# A nanobody against a DUF1653 domain-containing protein

A glutamine on one strand of the target met the starting nanobody where its CDR1 and CDR2 came together. The target was a DUF1653 domain-containing protein from unclassified Ounavirinae, and the site also offered aromatic rings and acidic side chains. All structures described here, and all gains, losses and ties in binding, were estimated by computation rather than measured.

Target sequence: MVQFSSKLPKYLCYKPRQGLYEVLSWCNIKVESTDEWVRGLVYRSNETGEVYSRPLTAFTENFEVFYS

Starting nanobody: QVQLQESGGGLVQAGGSLRLSCAASGNILYIYLMGWYRQAPGKERELVASIIRDGSTAYADSVKGRFTISRDNAKNTVYLQMNSLKPEDTAVYYCAAFVFYYDLSSGYRIVIGVYWGQGTQVTVSS

A model of the two together, with the target as the first chain:
């Protein structure tokens, strides 16, 4: 599990495909199965420009985290 | 600062080979990732191949088995050997470097920047 601080990350690298992603903001994501809100990140692919979101708890050790 | 100098593009017949080079200079001790992206007219840019500091590599599915990325640490240069070229490999190829440093006071990895070459045209004729 990747550890996150209170500081917003700037970039992520997904090591298996070596994808770079710029972090745009924090977000809150509702987990429909549990009706819980969890903290997440909104991030954009440097390759395609597509925007994604993901809960903090779903970032595996395959991600490398970089700050500003 | 990191400067990237690309070479090796050109026109080649289908089935042929080309070797792209990208030499890095400047503050190269903190390069995390170097690689090649390509963009054909009317298409999205895609990662072709990259290599990170630990030596591991990644490839687009469309080039696996045909392209090989390698690094010469003595020359601070990455190479893309492109074999069995197809017309669909036609694109502008860009070298990129992702650079960071360790901030001892915070313990964080701090992004310095993403640096790009000017691009080199690869054209594969049928």
């Amino acid at each position: 599990m990747v550890q996150f601080s209170s500081k917003l990350p700037k970039y992520l690298c997904y090591k298996p495909r070596q994808g770079l992603y710029e972090v745009l903001s924090w977000c809150n994501i509702k987990v429909e199965s549990t009706d819980e809100w969890v903290r997440g990140l909104v991030y954009r692919s440097n390759e395609t420009g597509e925007v994604y979101s993901r809960p903090l708890t779903a970032f595996t050790e395959n991600f490398e985290v970089f700050y500003s | 600062q990191v400067q990237l100098q690309e070479s090796g593009g050109g026109l080649v017949q289908a089935g042929g080979s080309l070797r792209l080079s990208c030499a890095a200079s400047g503050n190269i001790l903190y390069i995390y990732l170097m690689g090649w992206y390509r963009q054909a007219p009317g298409k999205e840019r895609e990662l072709v191949a990259s290599i990170i500091r630990d030596g591991s590599t990644a490839y687009a599915d469309s080039v696996k088995g045909r392209f090989t990325i390698s690094r010469d640490n003595a020359k601070n240069t990455v190479y893309l050997q492109m074999n069995s070229l197809k017309p669909e490999d036609t694109a502008v190829y860009y070298c990129a470097a992702f650079v960071f440093y360790y901030d001892l006071s915070s313990g964080y990895r701090i992004v310095i920047g993403v640096y790009w070459g000017q691009g080199t045209q690869v054209t594969v004729s049928s």

Residues are numbered sequentially along each chain, not by an antibody convention. The glutamine, target Gln18, formed hydrogen bonds with binder Ser50 and the backbones of binder Ile51 and Ser56. CDR3 covered target Tyr11 and Phe66 and paired its backbone with target Tyr67, while the framework met the target loop holding Asn46 and Glu47. Each variant was made from the template, the best design at that point, and compared with it. All changes were in the binder.

## CDR2 and the CDR3 strand pairing

When Ser50→Pro + Ser56→Asn was assessed, the variant was predicted to bind far less strongly than the template. Both CDR2 serines had hydrogen-bonded to target Gln18, and without them the binder could not be placed reliably. Proline lacks a hydroxyl and constrains the backbone, which may have disturbed this region, although its effect could not be separated from that of the asparagine.

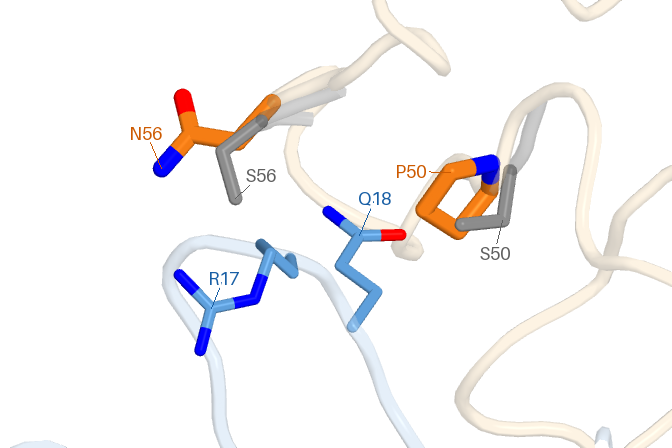
Ser50→Pro + Ser56→Asn is laid onto the template's pose near target Arg17 and Gln18, with old side chains in gray, new ones in orange and target residues in blue. The close-ups each come from a single predicted structure, whose polar contacts are dashed; the text counts only contacts that most of the models share.

For Ile51→Thr + Ile52→Val + Arg109→Ser, the computed verdict was far worse. In CDR2, the backbone of Ile51 had bonded to target Gln18, and Ile52 had rested against target Lys15 and Gln18. In CDR3, Arg109 had formed a salt bridge with target Glu64, lain against Phe66 and bonded to the backbones of Val65 and Tyr67. No dependable complex emerged, and either region could have been responsible.

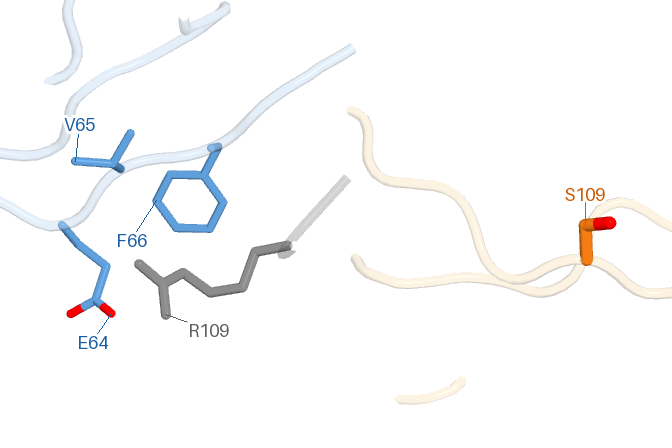
Arg109→Ser is superimposed on the template's pose beside target Glu64, Val65 and Phe66.

With Arg109→Gly alone, the binder's affinity was expected to fall sharply. Glycine removed the side chain that had reached target Glu64 and Phe66, and the binding position became uncertain. This template appeared to rely on those contacts or on a backbone stiffer than glycine provides. The starting design remained the template.

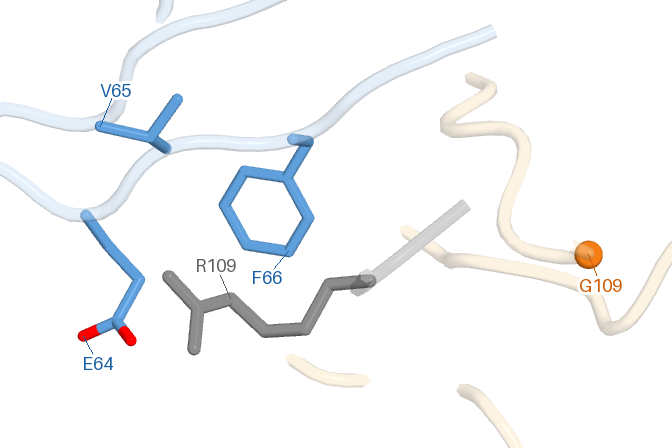
Arg109→Gly is overlaid on the template's pose with target Glu64, Val65 and Phe66.

## CDR3 at target Phe66 and Tyr67

Next to the template, the Phe100→Val + Ile110→Met variant was predicted to bind better. Valine still touched target Phe66, and methionine lay against target Tyr67 and Ser68 as isoleucine had. Elsewhere, binder Tyr32 lost contact with target Cys13. A compact valine or a flexible methionine may have fitted the aromatic surface more easily, but the contacts did not explain the gain. Both changes were carried forward.

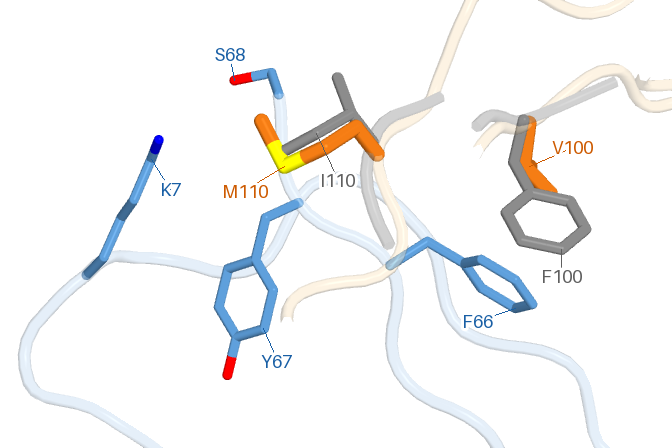
Phe100→Val + Ile110→Met is shown with target Lys7, Phe66, Tyr67 and Ser68.

The binder bearing Val100→Ala was modelled to engage the target about as tightly as the template did. Alanine still reached target Phe66, although binder Tyr108 lost its hydrogen bond to target Ser5. Position 100 therefore seemed to need little bulk. The template kept its valine.

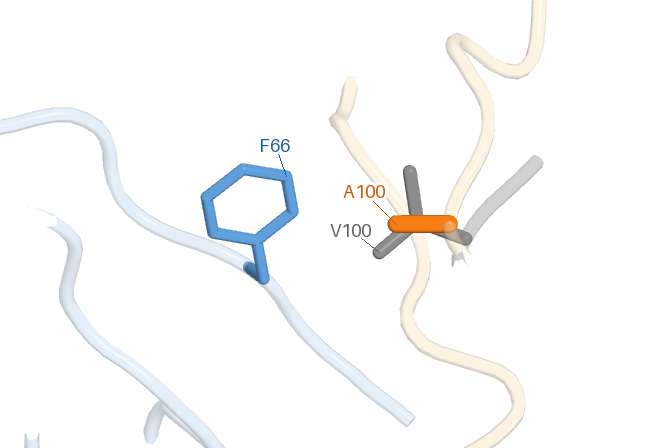
Val100→Ala appears beside target Phe66.

## The CDRs around target Gln18 and Glu64

Assessment of Ser50→Arg + Tyr108→His gave much weaker predicted binding than the template's. Binder Ser50 had bonded to target Gln18, while Tyr108 in CDR3 had bonded to target Ser5 and leaned on Tyr67. The variant had no trustworthy placement and was set aside. A long, charged arginine may have crowded the space that serine occupied, though the smaller ring at 108 could also have contributed.

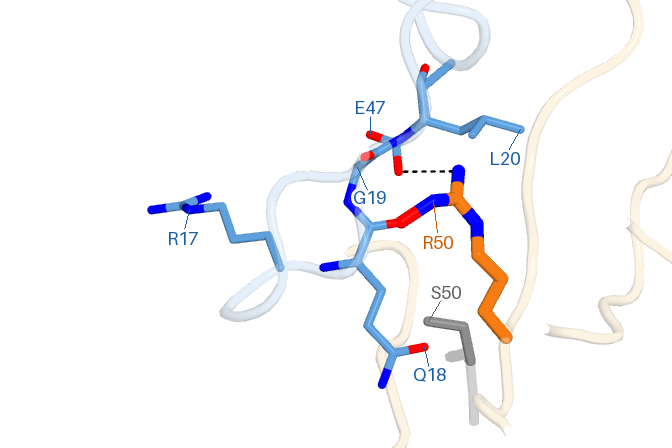
Ser50→Arg is drawn among target Arg17, Gln18, Gly19, Leu20 and Glu47.

For Tyr108→Phe + Arg109→Gly + Met110→Leu, the prediction was essentially no difference. Phenylalanine stayed against target Ser5 and Tyr67 without the hydrogen bond, and leucine touched target Tyr67 but no longer Ser68. Glycine gave up the salt bridge and side-chain packing, yet preserved the backbone pairing with target Tyr67.

The glycine that had been so costly alone was thus tolerated among different neighbours. Target Glu64 gained packing from binder Tyr32 and a hydrogen bond from binder Tyr102, which may have compensated. None of the three changes was adopted.

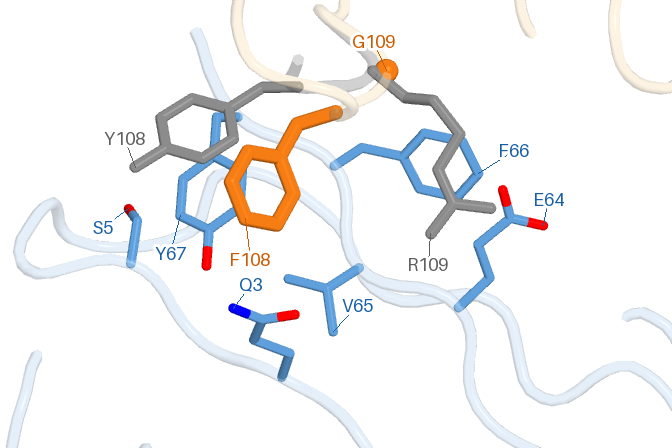
Tyr108→Phe + Arg109→Gly is shown with target Gln3, Ser5 and Glu64 through Tyr67.

Once the binder carried Tyr32→Met + Ala58→Val, its computed affinity fell steeply. In the template, Tyr32 of CDR1 had bonded to target Glu64 and touched Phe66, while Ala58 of CDR2 had sat against target Arg17 and Gln18. The variant yielded no credible complex and was dropped. Methionine lacks both ring and hydroxyl, and branched valine needs more room than alanine, so either change might have spoiled the fit.

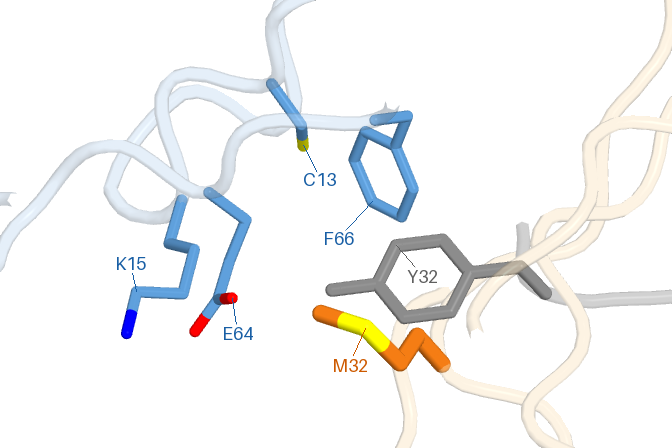
Tyr32→Met appears with target Cys13, Lys15, Glu64 and Phe66.

## CDR3 at target Tyr11 and the amino terminus

Compared with the template, the Val114→Leu variant bound better in the prediction. This CDR3 valine had rested on target Tyr11, whereas leucine only grazed target Tyr11, Leu20 and Asn46. Binder Tyr32 gained packing against target Cys13 and Glu64, and binder Tyr108 lost its bond to target Ser5. The longer side chain may have shifted how the binder sat, since its own light contacts hardly accounted for the gain. Leu114 entered the template.

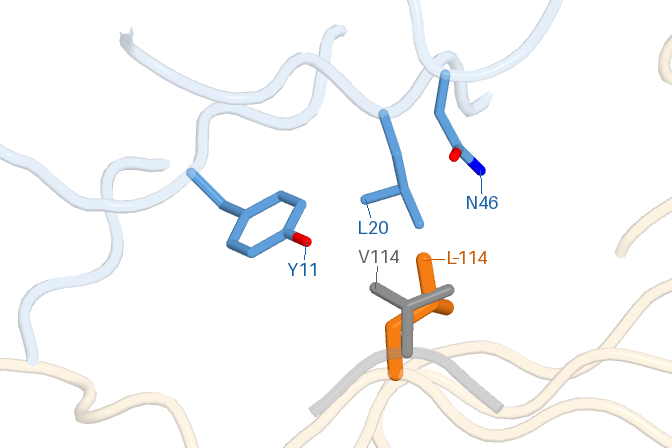
Val114→Leu is shown near target Tyr11, Leu20 and Asn46.

The binder bearing Ile52→Gln + Val111→Tyr was predicted to hold the target far less tightly than the template did. Binder Ile52 had touched target Lys15 and Gln18. Binder Val111 had nestled among target Lys10, Tyr11 and Phe66 while pairing its backbone with Tyr67. A tyrosine ring may have been too large for that space, but with no reliable structure and a second change present, the cause stayed open. Neither change was kept.

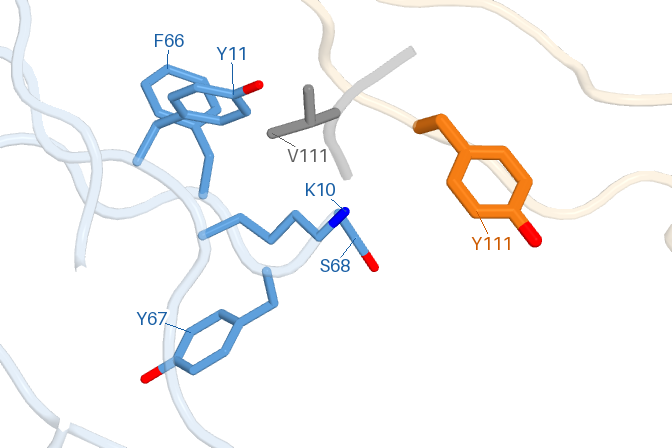
Val111→Tyr is drawn with target Lys10, Tyr11, Phe66, Tyr67 and Ser68.

On assessment, the Ile52→Ser + Tyr108→Trp + Arg109→Tyr variant was predicted to bind more strongly than the template. Tryptophan kept the contacts with target Ser5 and Tyr67 and extended them to Gln3 and Phe4. Tyrosine at 109 lost the salt bridge but still lay against target Glu64 and Phe66, with the backbone pairing intact.

In CDR2, Ser52 only brushed target Gln18, Ser50 stopped packing against it, and Ser56 lost a hydrogen bond to it while keeping the backbone one. Broader aromatic coverage in CDR3 plausibly outweighed these losses, although no change was tested alone. All three were carried forward.

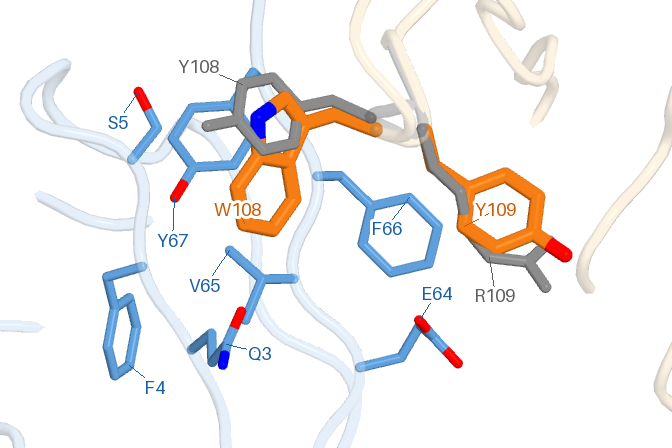
Tyr108→Trp + Arg109→Tyr is shown with target Gln3 through Ser5 and Glu64 through Tyr67.

## The hydrogen bonds at target Gln18

For Ser56→Thr, the computed call was no real difference. This CDR2 position bonded to target Gln18 through its backbone before and after, which probably explains why an extra methyl group mattered little. Binder Leu114 gained contact with target Tyr11, but serine stayed in the template.

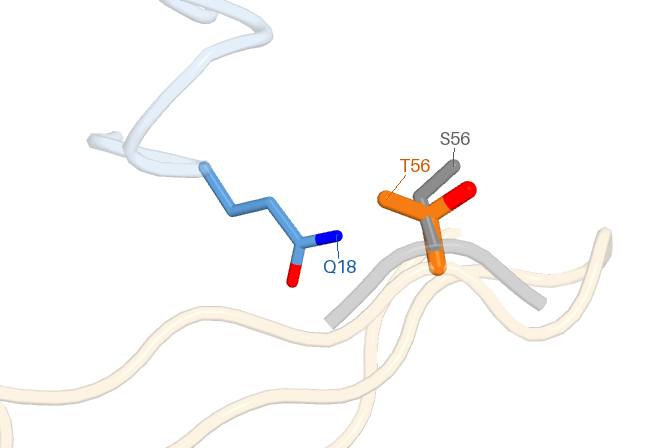
Ser56→Thr appears next to target Gln18.

With Tyr32→Ile + Ser50→Ile, affinity was expected to drop greatly. Binder Tyr32 had spanned target Cys13, Glu64 and Phe66, and binder Ser50 had bonded to target Gln18. Isoleucine offers neither a flat ring nor a hydroxyl, so both sites may have suffered. The variant could not be positioned with confidence and was discarded.

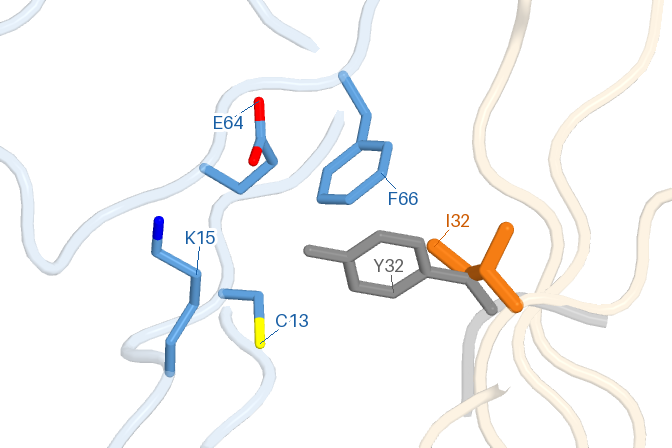
Tyr32→Ile is laid onto the template's pose among target Cys13, Lys15, Glu64 and Phe66.

Beside the template, the Ser50→Tyr + Ser56→Tyr variant was modelled to bind far worse. Tyr50 lost the bond to target Gln18 and merely skimmed target Leu20 and Asn46, while Tyr56 traded its backbone bond for packing against Gln18. Binder Ser52 gained contact with that glutamine, but binder Ile51 lost its bond to it, and binder Ala58 parted from target Arg17 and Gln18. The two rings apparently displaced CDR2 from its hydrogen-bonding position, and neither was retained.

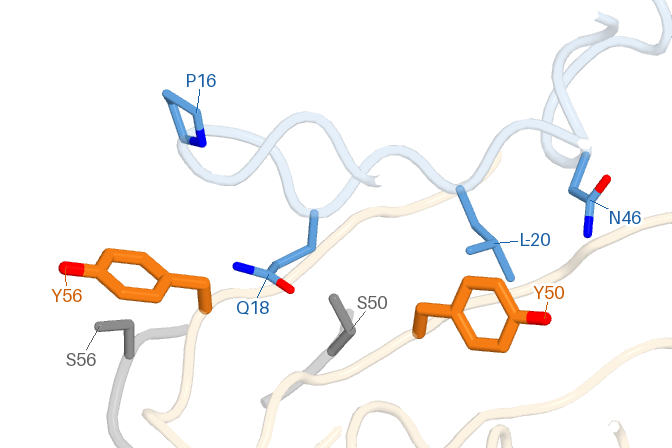
Ser50→Tyr + Ser56→Tyr is shown with target Pro16, Gln18, Leu20 and Asn46.

The binder bearing Ala58→Gln was computed to engage the target less tightly than the template did. Glutamine touched target Arg17 and Gln18 just as alanine had, but the backbone bond from binder Ile51 to target Gln18 disappeared. This single change suggested that added bulk at 58 could disturb a nearby hydrogen bond. Alanine was kept.

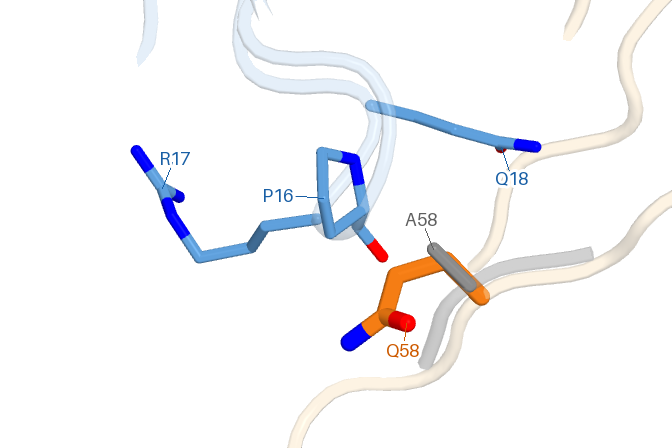
Ala58→Gln is drawn beside target Pro16, Arg17 and Gln18.

When Ser50→Gln + Ile51→Leu was assessed, its predicted binding was far weaker than the template's. Binder Gln50 now bonded to the backbone of target Gln18, while Leu51 lost its backbone bond and scarcely reached that residue. Binder Ala58 also lost contact with target Arg17. A polar group at 50 was seemingly not enough when the surrounding geometry shifted, although leucine may have shared the responsibility. The template stood.

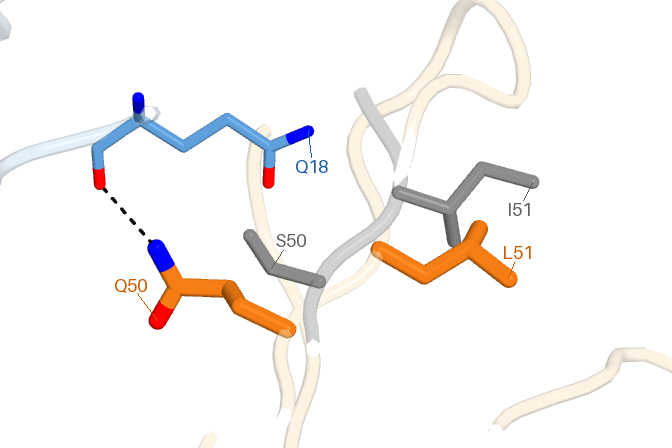
Ser50→Gln + Ile51→Leu appears with target Gln18.

## The whole interface

The best design carried Ile52→Ser + Phe100→Val + Tyr108→Trp + Arg109→Tyr + Ile110→Met + Val114→Leu. It was predicted to bind far better than the starting nanobody, and its interface was modelled with confidence.

Final nanobody: QVQLQESGGGLVQAGGSLRLSCAASGNILYIYLMGWYRQAPGKERELVASISRDGSTAYADSVKGRFTISRDNAKNTVYLQMNSLKPEDTAVYYCAAFVVYYDLSSGWYMVIGLYWGQGTQVTVSS

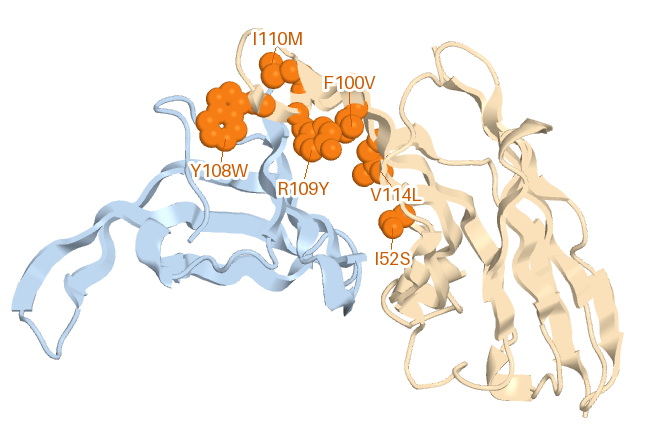
The whole final complex shows the target in pale blue and the binder in pale orange, with side chains that differ from the start as orange spheres.

The predictions favored a binder that held target Gln18 with CDR2 while CDR3 paired with target Tyr67 and covered the nearby aromatic surface. In CDR2, that meant a small hydroxyl side chain at 50, a small residue at 58, and undisturbed backbone bonds at 51 and 56. Serine or threonine served at 56, and serine was accommodated at 52. Every replacement of binder Ser50, and of Tyr32 in CDR1, accompanied a large predicted loss, though always alongside another change.

In CDR3, the favored combination placed aromatic residues at 108 and 109, a small nonpolar residue at 100, methionine at 110, compact valine at 111 and leucine at 114. The backbone pairing at 109 persisted through the improvements, whereas its salt bridge was dispensable and glycine there was a gamble that depended on its neighbours. The predictions argued against losing the tyrosine at 32, against a bulky ring at 111 and, most consistently, against enlarging positions 50 and 58 beside target Gln18.